Engineer: The target is an IraD/Gp25-like domain-containing protein: MSASLYDILYGYFESGIAIEDVSEKEQTVISVMDNIERILNSRAGAIMHLPDYGLPDMSTIFQALPSSAYVLMRAIEQTLLTYEPRLHAININIDEKNNDSMVLAYEMTCYFKEGGLVRYGTYFMPDGKARLKYTRKTHKL

The starting binder is a nanobody, numbered sequentially along its chain: QVQLVESGGALVQPGGSLRLSCAASGFTVSNAVMRWYRQAPGKEREWVAGMGIGGGLTSYEDSVKGRFTISRDDARNTVYLQMNSLKPEDTAVYYCNVADEDEYWGQGTQVTVSS

Predicted complex (target, then binder):
């Protein structure tokens, strides 16, 4: 059974399974996902002590598609490996199946220092907001 | 079937050097993220070094940076860990690791640093 993002964020499950019954590894996967989403929704230069925390202006990225998708991939890799210390490597691919004129989609394979990997679907909406998604099928801890 | 076989563990003196090997079968090492872990007696297994896909970036745990080097030989489908300036704190069983659809570990090879 896959837990919905709502269930995980609020500690509730449809089947009545309490959040403390979710494995420590799955809790780590969710914690990393939340931190990544926070970073990707931040803009470089917004935090004076952390000038490289977050991404470049997303309006510029969307205006320069498709080539800017590759620029964004490099920016994502750089900021995440700097500010998410539980990861040691990331492999990012364009998700052709879910990419269209309204959504910029990536598959982000994140390699955890504690072992295993998780594949996060990473989606940028037209307003520049980032959303992350995972399922038990797409992660290996 | 994926298999990882570590070798090269030995007893060495402090300041010495050792090269560990991880022979892989069932997949191509250049197409995978390869990692080294170690586990000292009474401690949890800890990440040591990693190597990304297709000559991707190498990364190291802080205590081994500058002393350890991960590398690979694609013709032999083998990953190495070159360990220099060894310290007693490096004493552990060293494991090779790969993760893709499933995660695989080798049996481990013992490294002991003692005078």
């Amino acid at each position: 059974m896959s837990a919905s993002l709502y269930d995980i964020l609020y500690g509730y499950f449809e089947s009545g399974i309490a959040i403390e019954d979710v494995s420590e590894k799955e809790q780590t996967v969710i914690s990393v996902m939340d931190n990544i989403e926070r970073i990707l929704n931040s803009r470089a230069g917004a935090i004076m002590h952390l000038p490289d925390y977050g991404l470049p202006d997303m309006s510029t990225i969307f205006q320069a598609l498709p080539s800017s998708a590759y620029v964004l991939m490099r920016a994502i890799e750089q900021t995440l490996l700097t500010y998410e210390p539980r990861l040691h490597a990331i492999n990012i691919n364009i998700d052709e199946k879910n990419n269209d004129s309204m959504v910029l989609a990536y598959e982000m394979t994140c390699y955890f220092k504690e072992g295993g990997l998780v594949r996060y679907g990473t989606y940028f909406m037209p307003d520049g907001k980032a959303r992350l998604k995972y399922t038990r099928k797409t992660h290996k801890l | 079937q994926v298999q990882l076989v570590e070798s090269g563990g030995a007893l060495v003196q402090p300041g010495g050097s050792l090269r560990l090997s991880c022979a892989a079968s069932g997949f191509t090492v250049s197409n995978a993220v390869m990692r080294w872990y170690r586990q000292a007696p009474g401690k949890e297994r800890e990440w040591v070094a990693g190597m990304g896909i297709g000559g991707g970036l190498t990364s190291y745990e802080d205590s081994v940076k500058g002393r350890f080097t991960i590398s690979r030989d694609d013709a032999r489908n083998t990953v190495y860990l070159q360990m220099n300036s060894l310290k007693p704190e490096d004493t552990a069983v060293y494991y090779c690791n790969v993760a893709d659809e499933d995660e695989y570990w080798g049996q481990g090879t013992q490294v002991t640093v003692s005078s």

Analyst: All structures and binding effects here come from computational prediction, not laboratory measurement.

Engineer: Do the binder edits G50R in CDR2 and D100E in CDR3 strengthen binding?

Analyst: No, predicted binding gets much weaker, with no reliable pose. G50 grazes the target's H88, and D100 forms a salt bridge with the target's R119. Arginine may crowd the site, or the longer glutamate may misplace its charge; the pair doesn't separate these possibilities.

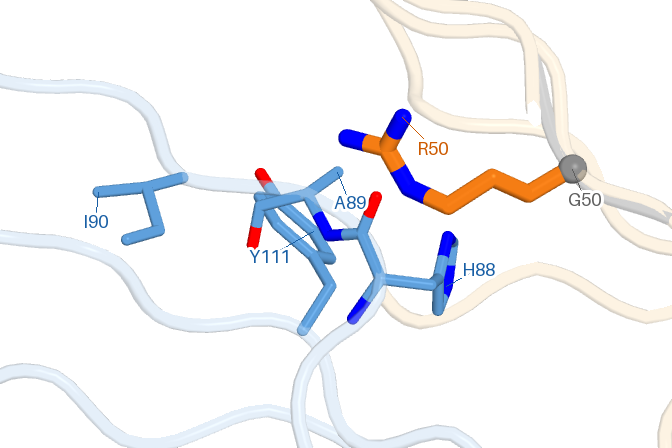
G50R overlaid on the parent pose near target H88 and Y111, with the old side chain gray, the new one orange and target residues blue. In every panel, a dashed line is a polar contact in that particular model; a bond that most other predictions lack is treated as absent in the text.

Engineer: Do G50Y and CDR3's E103S undermine what the starting sequence does well?

Analyst: Yes, severely: the prediction finds no dependable binding position. Tyrosine adds a ring where glycine had no side chain, while serine may be too short to keep E103's hydrogen bond to the target's G116 backbone. Either could be responsible.

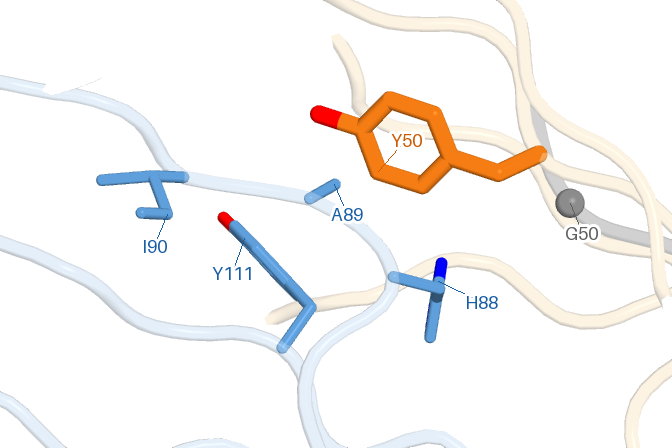
G50Y near target H88, A89 and Y111.

Engineer: How would S59G in CDR2, together with D100E, change engagement?

Analyst: Modelled engagement weakens sharply, and placement becomes uncertain. S59 only brushes the target's H88, so suspicion falls again on disturbing the salt bridge to target R119. But glycine can also loosen a backbone, and D100E isn't isolated.

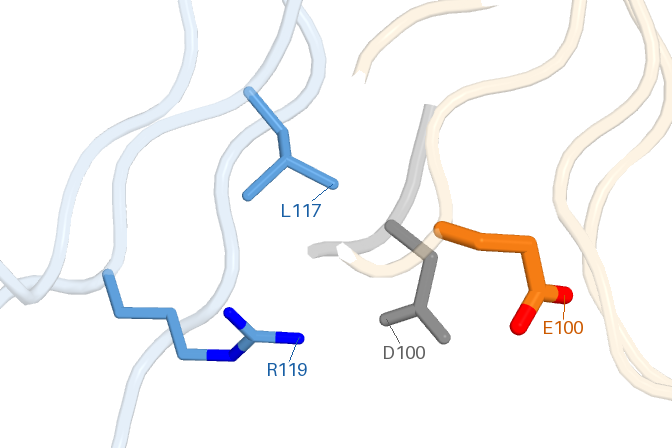
D100E overlaid on the parent pose beside target L117 and R119.

Engineer: What is the impact of E101D, in CDR3, on binding strength?

Analyst: Predicted strength increases, and this design becomes the parent sequence. E101 uses its backbone to hydrogen-bond with the target's K140, whereas D101 forms a salt bridge with the target's R119. The shorter acid apparently puts its charge in a more useful place.

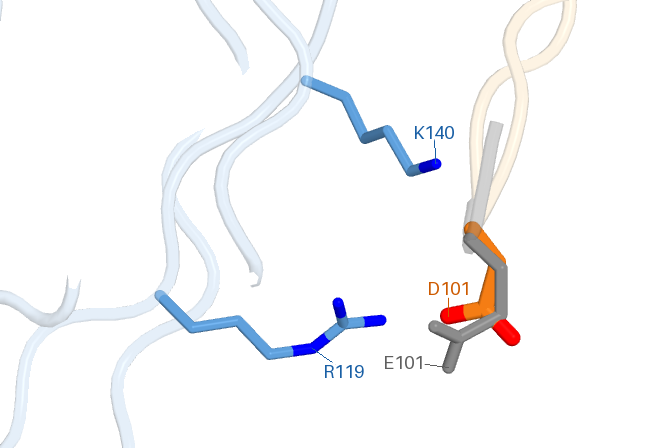
E101D with target R119 and K140.

Engineer: Does binding strengthen with G55R in CDR2 plus D101E?

Analyst: No, predicted binding weakens, so D101 stays. Neither glycine nor arginine at 55 makes a lasting target contact. Restoring glutamate trades the salt bridge with target R119 for a faint touch on K140, which is the likelier cause.

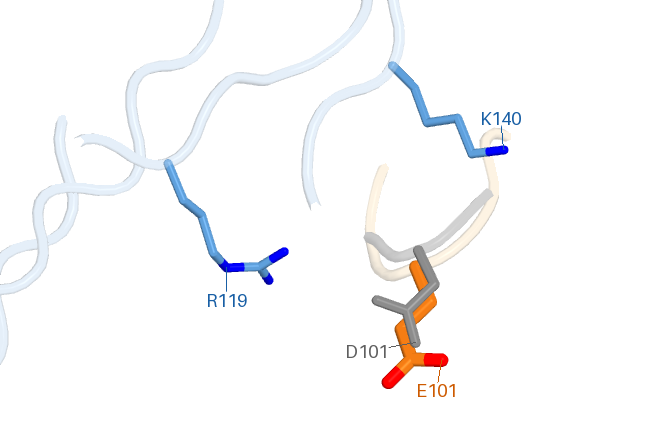
D101E with target R119 and K140.

Engineer: Does S59R undermine the parent sequence?

Analyst: Yes, heavily, leaving no credible modelled pose. In this parent, S59 hydrogen-bonds to the backbone of the target's H88. A long, charged arginine may disrupt that close contact.

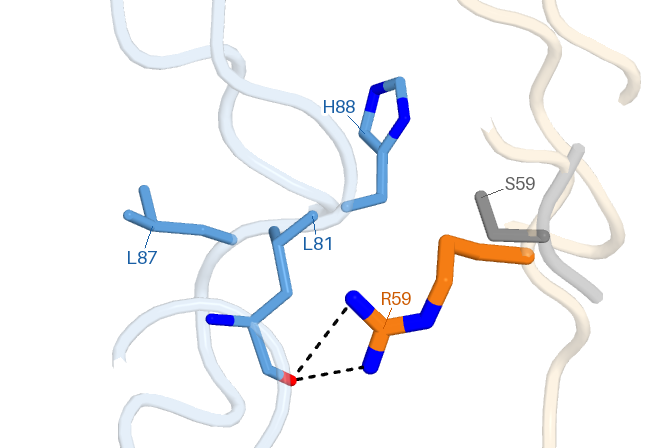
S59R near target L81, L87 and H88.

Engineer: How would R35V in CDR1 and A99L in CDR3 change engagement?

Analyst: Predicted engagement falls steeply, with no settled arrangement. R35 rests against the target's H88 and G115 and hydrogen-bonds to H88 and the backbones of F112 and G116. Valine's side chain cannot make those bonds. Leucine also enlarges A99, which sits against target G116 and L117, so both edits may contribute.

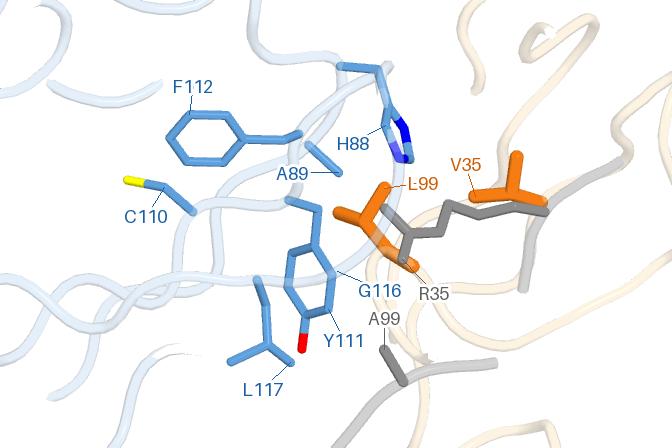
R35V and A99L overlaid on the parent pose near target H88, F112, G116 and L117.

Engineer: What does R35M alone do to binding strength?

Analyst: Predicted strength drops greatly, and the pose is again unreliable. Methionine is long and flexible but lacks arginine's hydrogen-bond donors. That suggests the target's H88, F112 and G116 need a polar partner here, beyond something that fills the space.

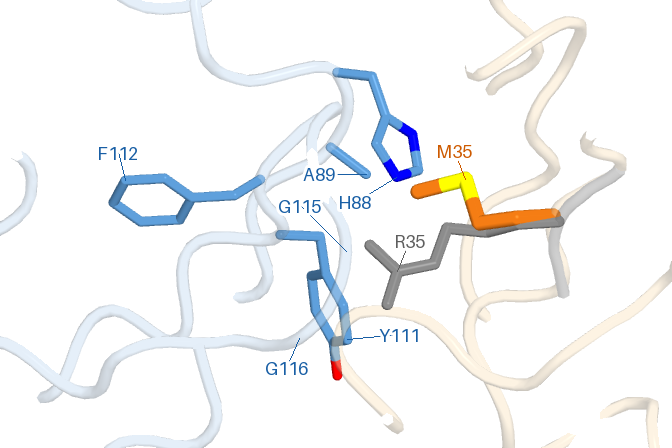
R35M overlaid on the parent pose near target H88, F112 and G116.

Engineer: Does V33I, in CDR1, strengthen binding?

Analyst: No, computed binding is far weaker, with no convincing placement. V33 lies against the target's Y111. Isoleucine adds just one carbon, so the fit may be very tight, though the contacts don't explain so large a loss.

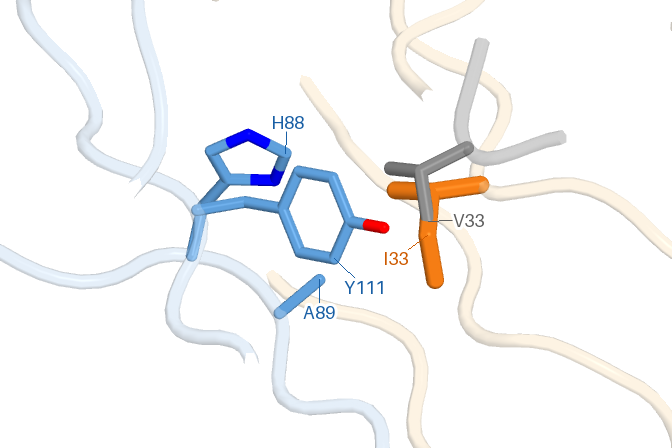
V33I near target H88, A89 and Y111.

Engineer: Do R35Y and CDR3's D102E undermine the parent sequence?

Analyst: Yes, badly: no trustworthy complex is predicted. D102 has no persistent target contact, which points toward R35Y without proving it. A rigid ring with one hydroxyl probably cannot reproduce arginine's bonds to target H88, F112 and G116.

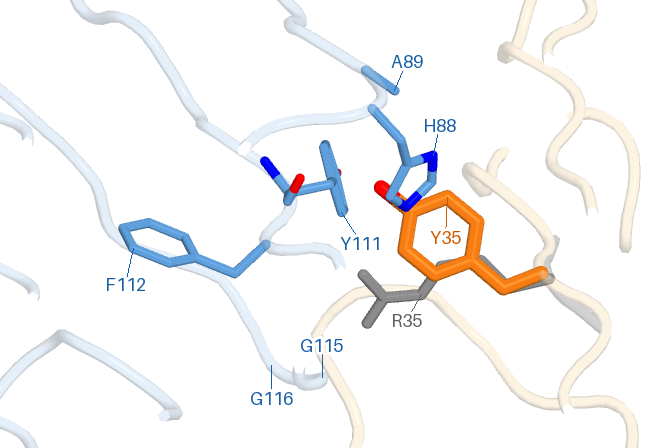
R35Y overlaid on the parent pose near target H88, F112 and G116.

Engineer: How would A99P change engagement?

Analyst: Modelled engagement is much weaker, with no well-defined pose. Alanine nestles against the target's G116 and L117. Proline restricts the backbone and removes its amide hydrogen, which may distort CDR3 at this contact.

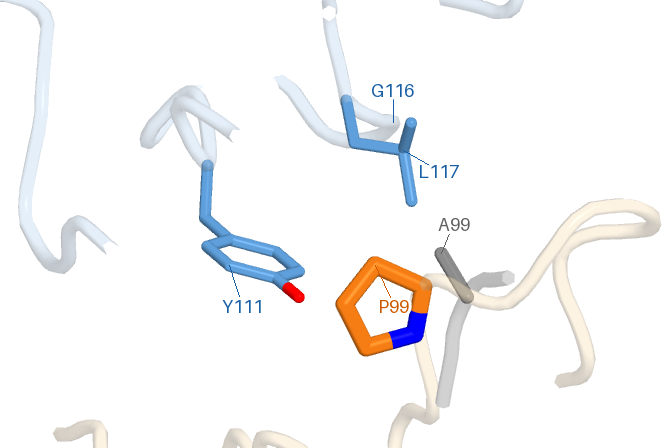
A99P near target Y111, G116 and L117.

Engineer: What is the impact of A99Q with E103Q?

Analyst: Predicted binding strength increases, and both edits enter the parent sequence. Q99 keeps alanine's contacts with target G116 and L117, reaches Y111 and hydrogen-bonds to the G116 backbone. Position 103 gives up its own bond to that backbone but stays against target G115. Glutamine's reach and amide seem to suit position 99, although the gain belongs to the pair.

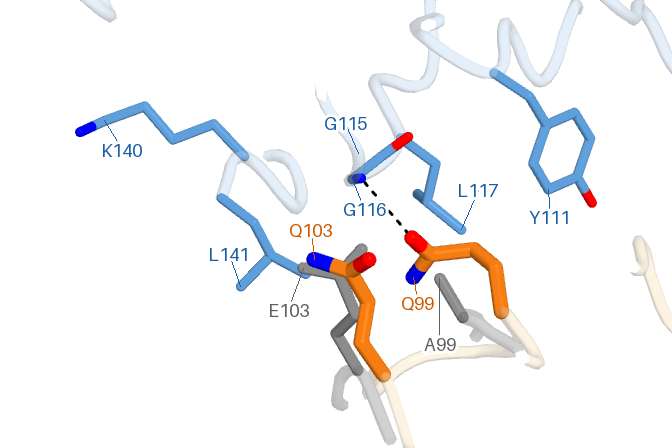
A99Q and E103Q with target Y111, G115, G116 and L117.

Engineer: Do V33D and G50S strengthen binding?

Analyst: No, predicted binding is far weaker, and the binder has no clear placement. Aspartate puts a charge where valine offers a nonpolar surface to the target's Y111. Serine adds a small side chain near the target's H88. Either change could spoil the fit.

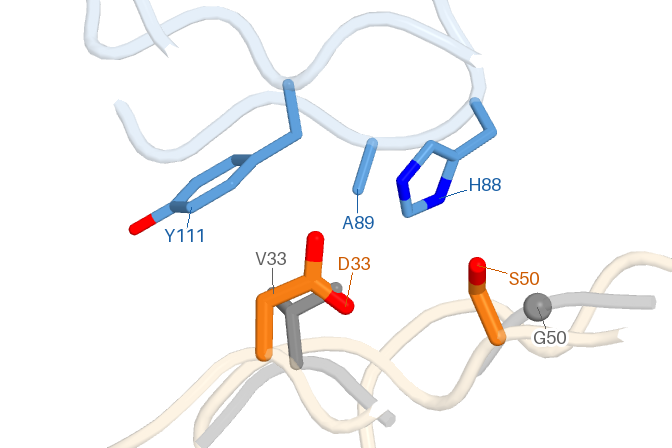
V33D and G50S near target H88, A89 and Y111.

Engineer: Does G50W by itself undermine the parent sequence?

Analyst: Yes, drastically, with no reliable pose predicted. Glycine makes only glancing contact with the target's H88, yet every design replacing it so far fares poorly. Its value may lie in leaving room for the two proteins to approach.

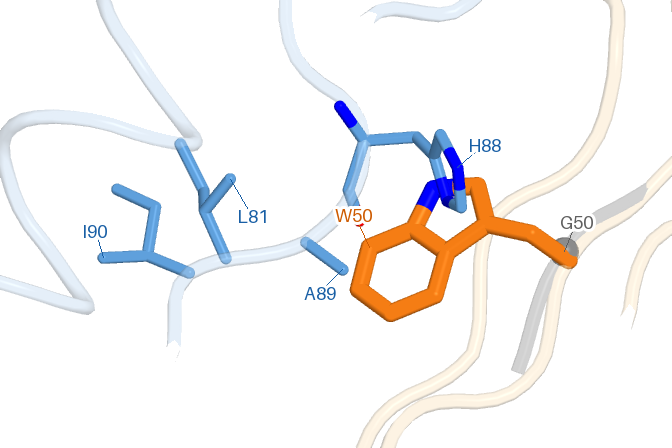
G50W overlaid on the parent pose near target L81, H88 and A89.

Engineer: How would L57I in CDR2 and D100S change engagement?

Analyst: Predicted engagement strengthens, and both edits carry forward. L57 only skims the target's helical E77 and L81, while I57 settles against them, perhaps because it branches closer to the backbone. In this parent, D100 has no salt bridge and just grazes target L117, as serine does. The contacts point to isoleucine, but neither edit is isolated.

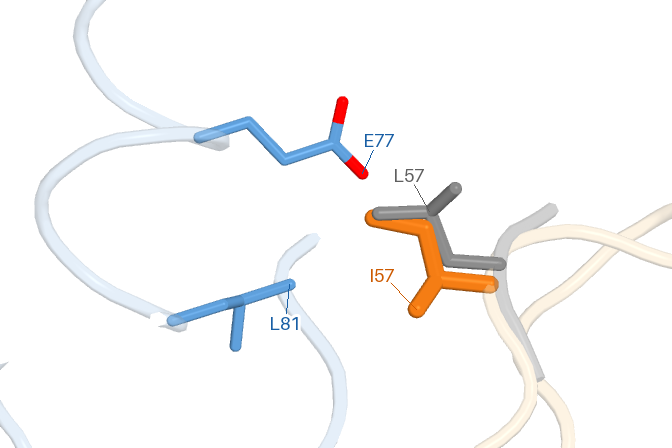
L57I with target E77 and L81.

Engineer: What does S59R do to binding strength in this parent sequence?

Analyst: Predicted strength stays about the same, so serine remains. Here S59 merely brushes the target's H88. R59 rests against target L81 and H88 and hydrogen-bonds to the L81 backbone, but it also nears the target's positive K113, and repulsion may cancel the gain. The earlier large loss with this edit shows how much the surrounding sequence matters.

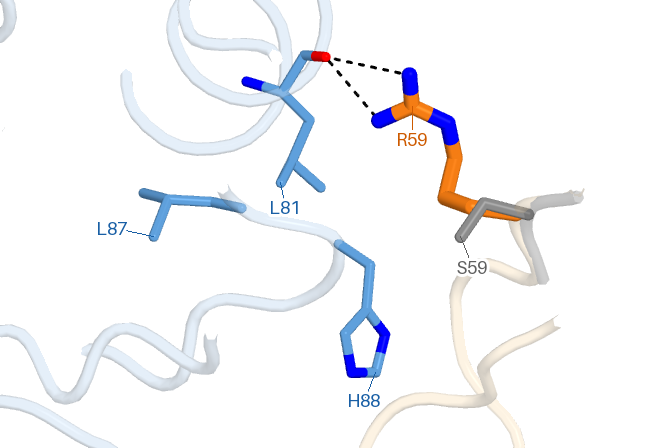
S59R near target L81, L87 and H88.

Engineer: Which design comes out best overall?

Analyst: The one carrying L57I, A99Q, D100S, E101D and E103Q, with a confidently modelled interface and far better predicted binding than the start: QVQLVESGGALVQPGGSLRLSCAASGFTVSNAVMRWYRQAPGKEREWVAGMGIGGGITSYEDSVKGRFTISRDDARNTVYLQMNSLKPEDTAVYYCNVQSDDQYWGQGTQVTVSS

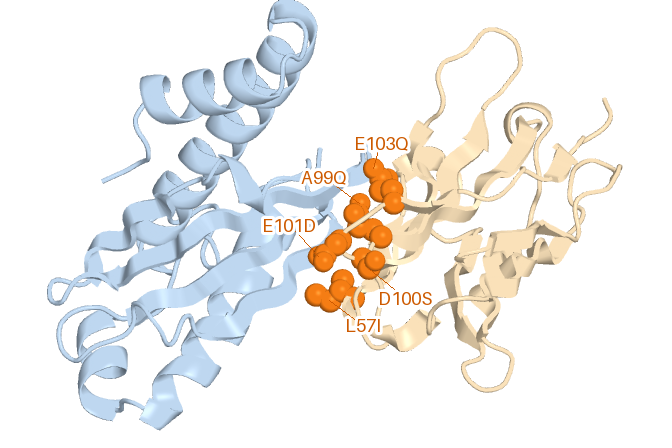
The final complex, with the target pale blue, the binder pale orange and side chains that differ from the start as orange spheres.

Engineer: What does this target want from a binder?

Analyst: The predictions favor hydrogen bonds to the target's backbone from F112 to G116, supplied by the binder's R35, Q99 and framework Y37. They also favor a short acid, D101, opposite target R119.

Around those, the modelled interface relies on closely fitted packing: the binder's V33 against target Y111, framework W47 against H88 and K113, I53 against N91, I57 against E77 and L81, and Q103 against G115 and G116. Binder positions 37, 47 and 53 are never varied, so their preferences remain open.

The predictions argue against replacing the binder's R35, adding bulk at G50, enlarging V33, placing proline at 99 or lengthening D101. Arginine at 59, near the target's positive K113, offers no predicted gain despite its extra contacts.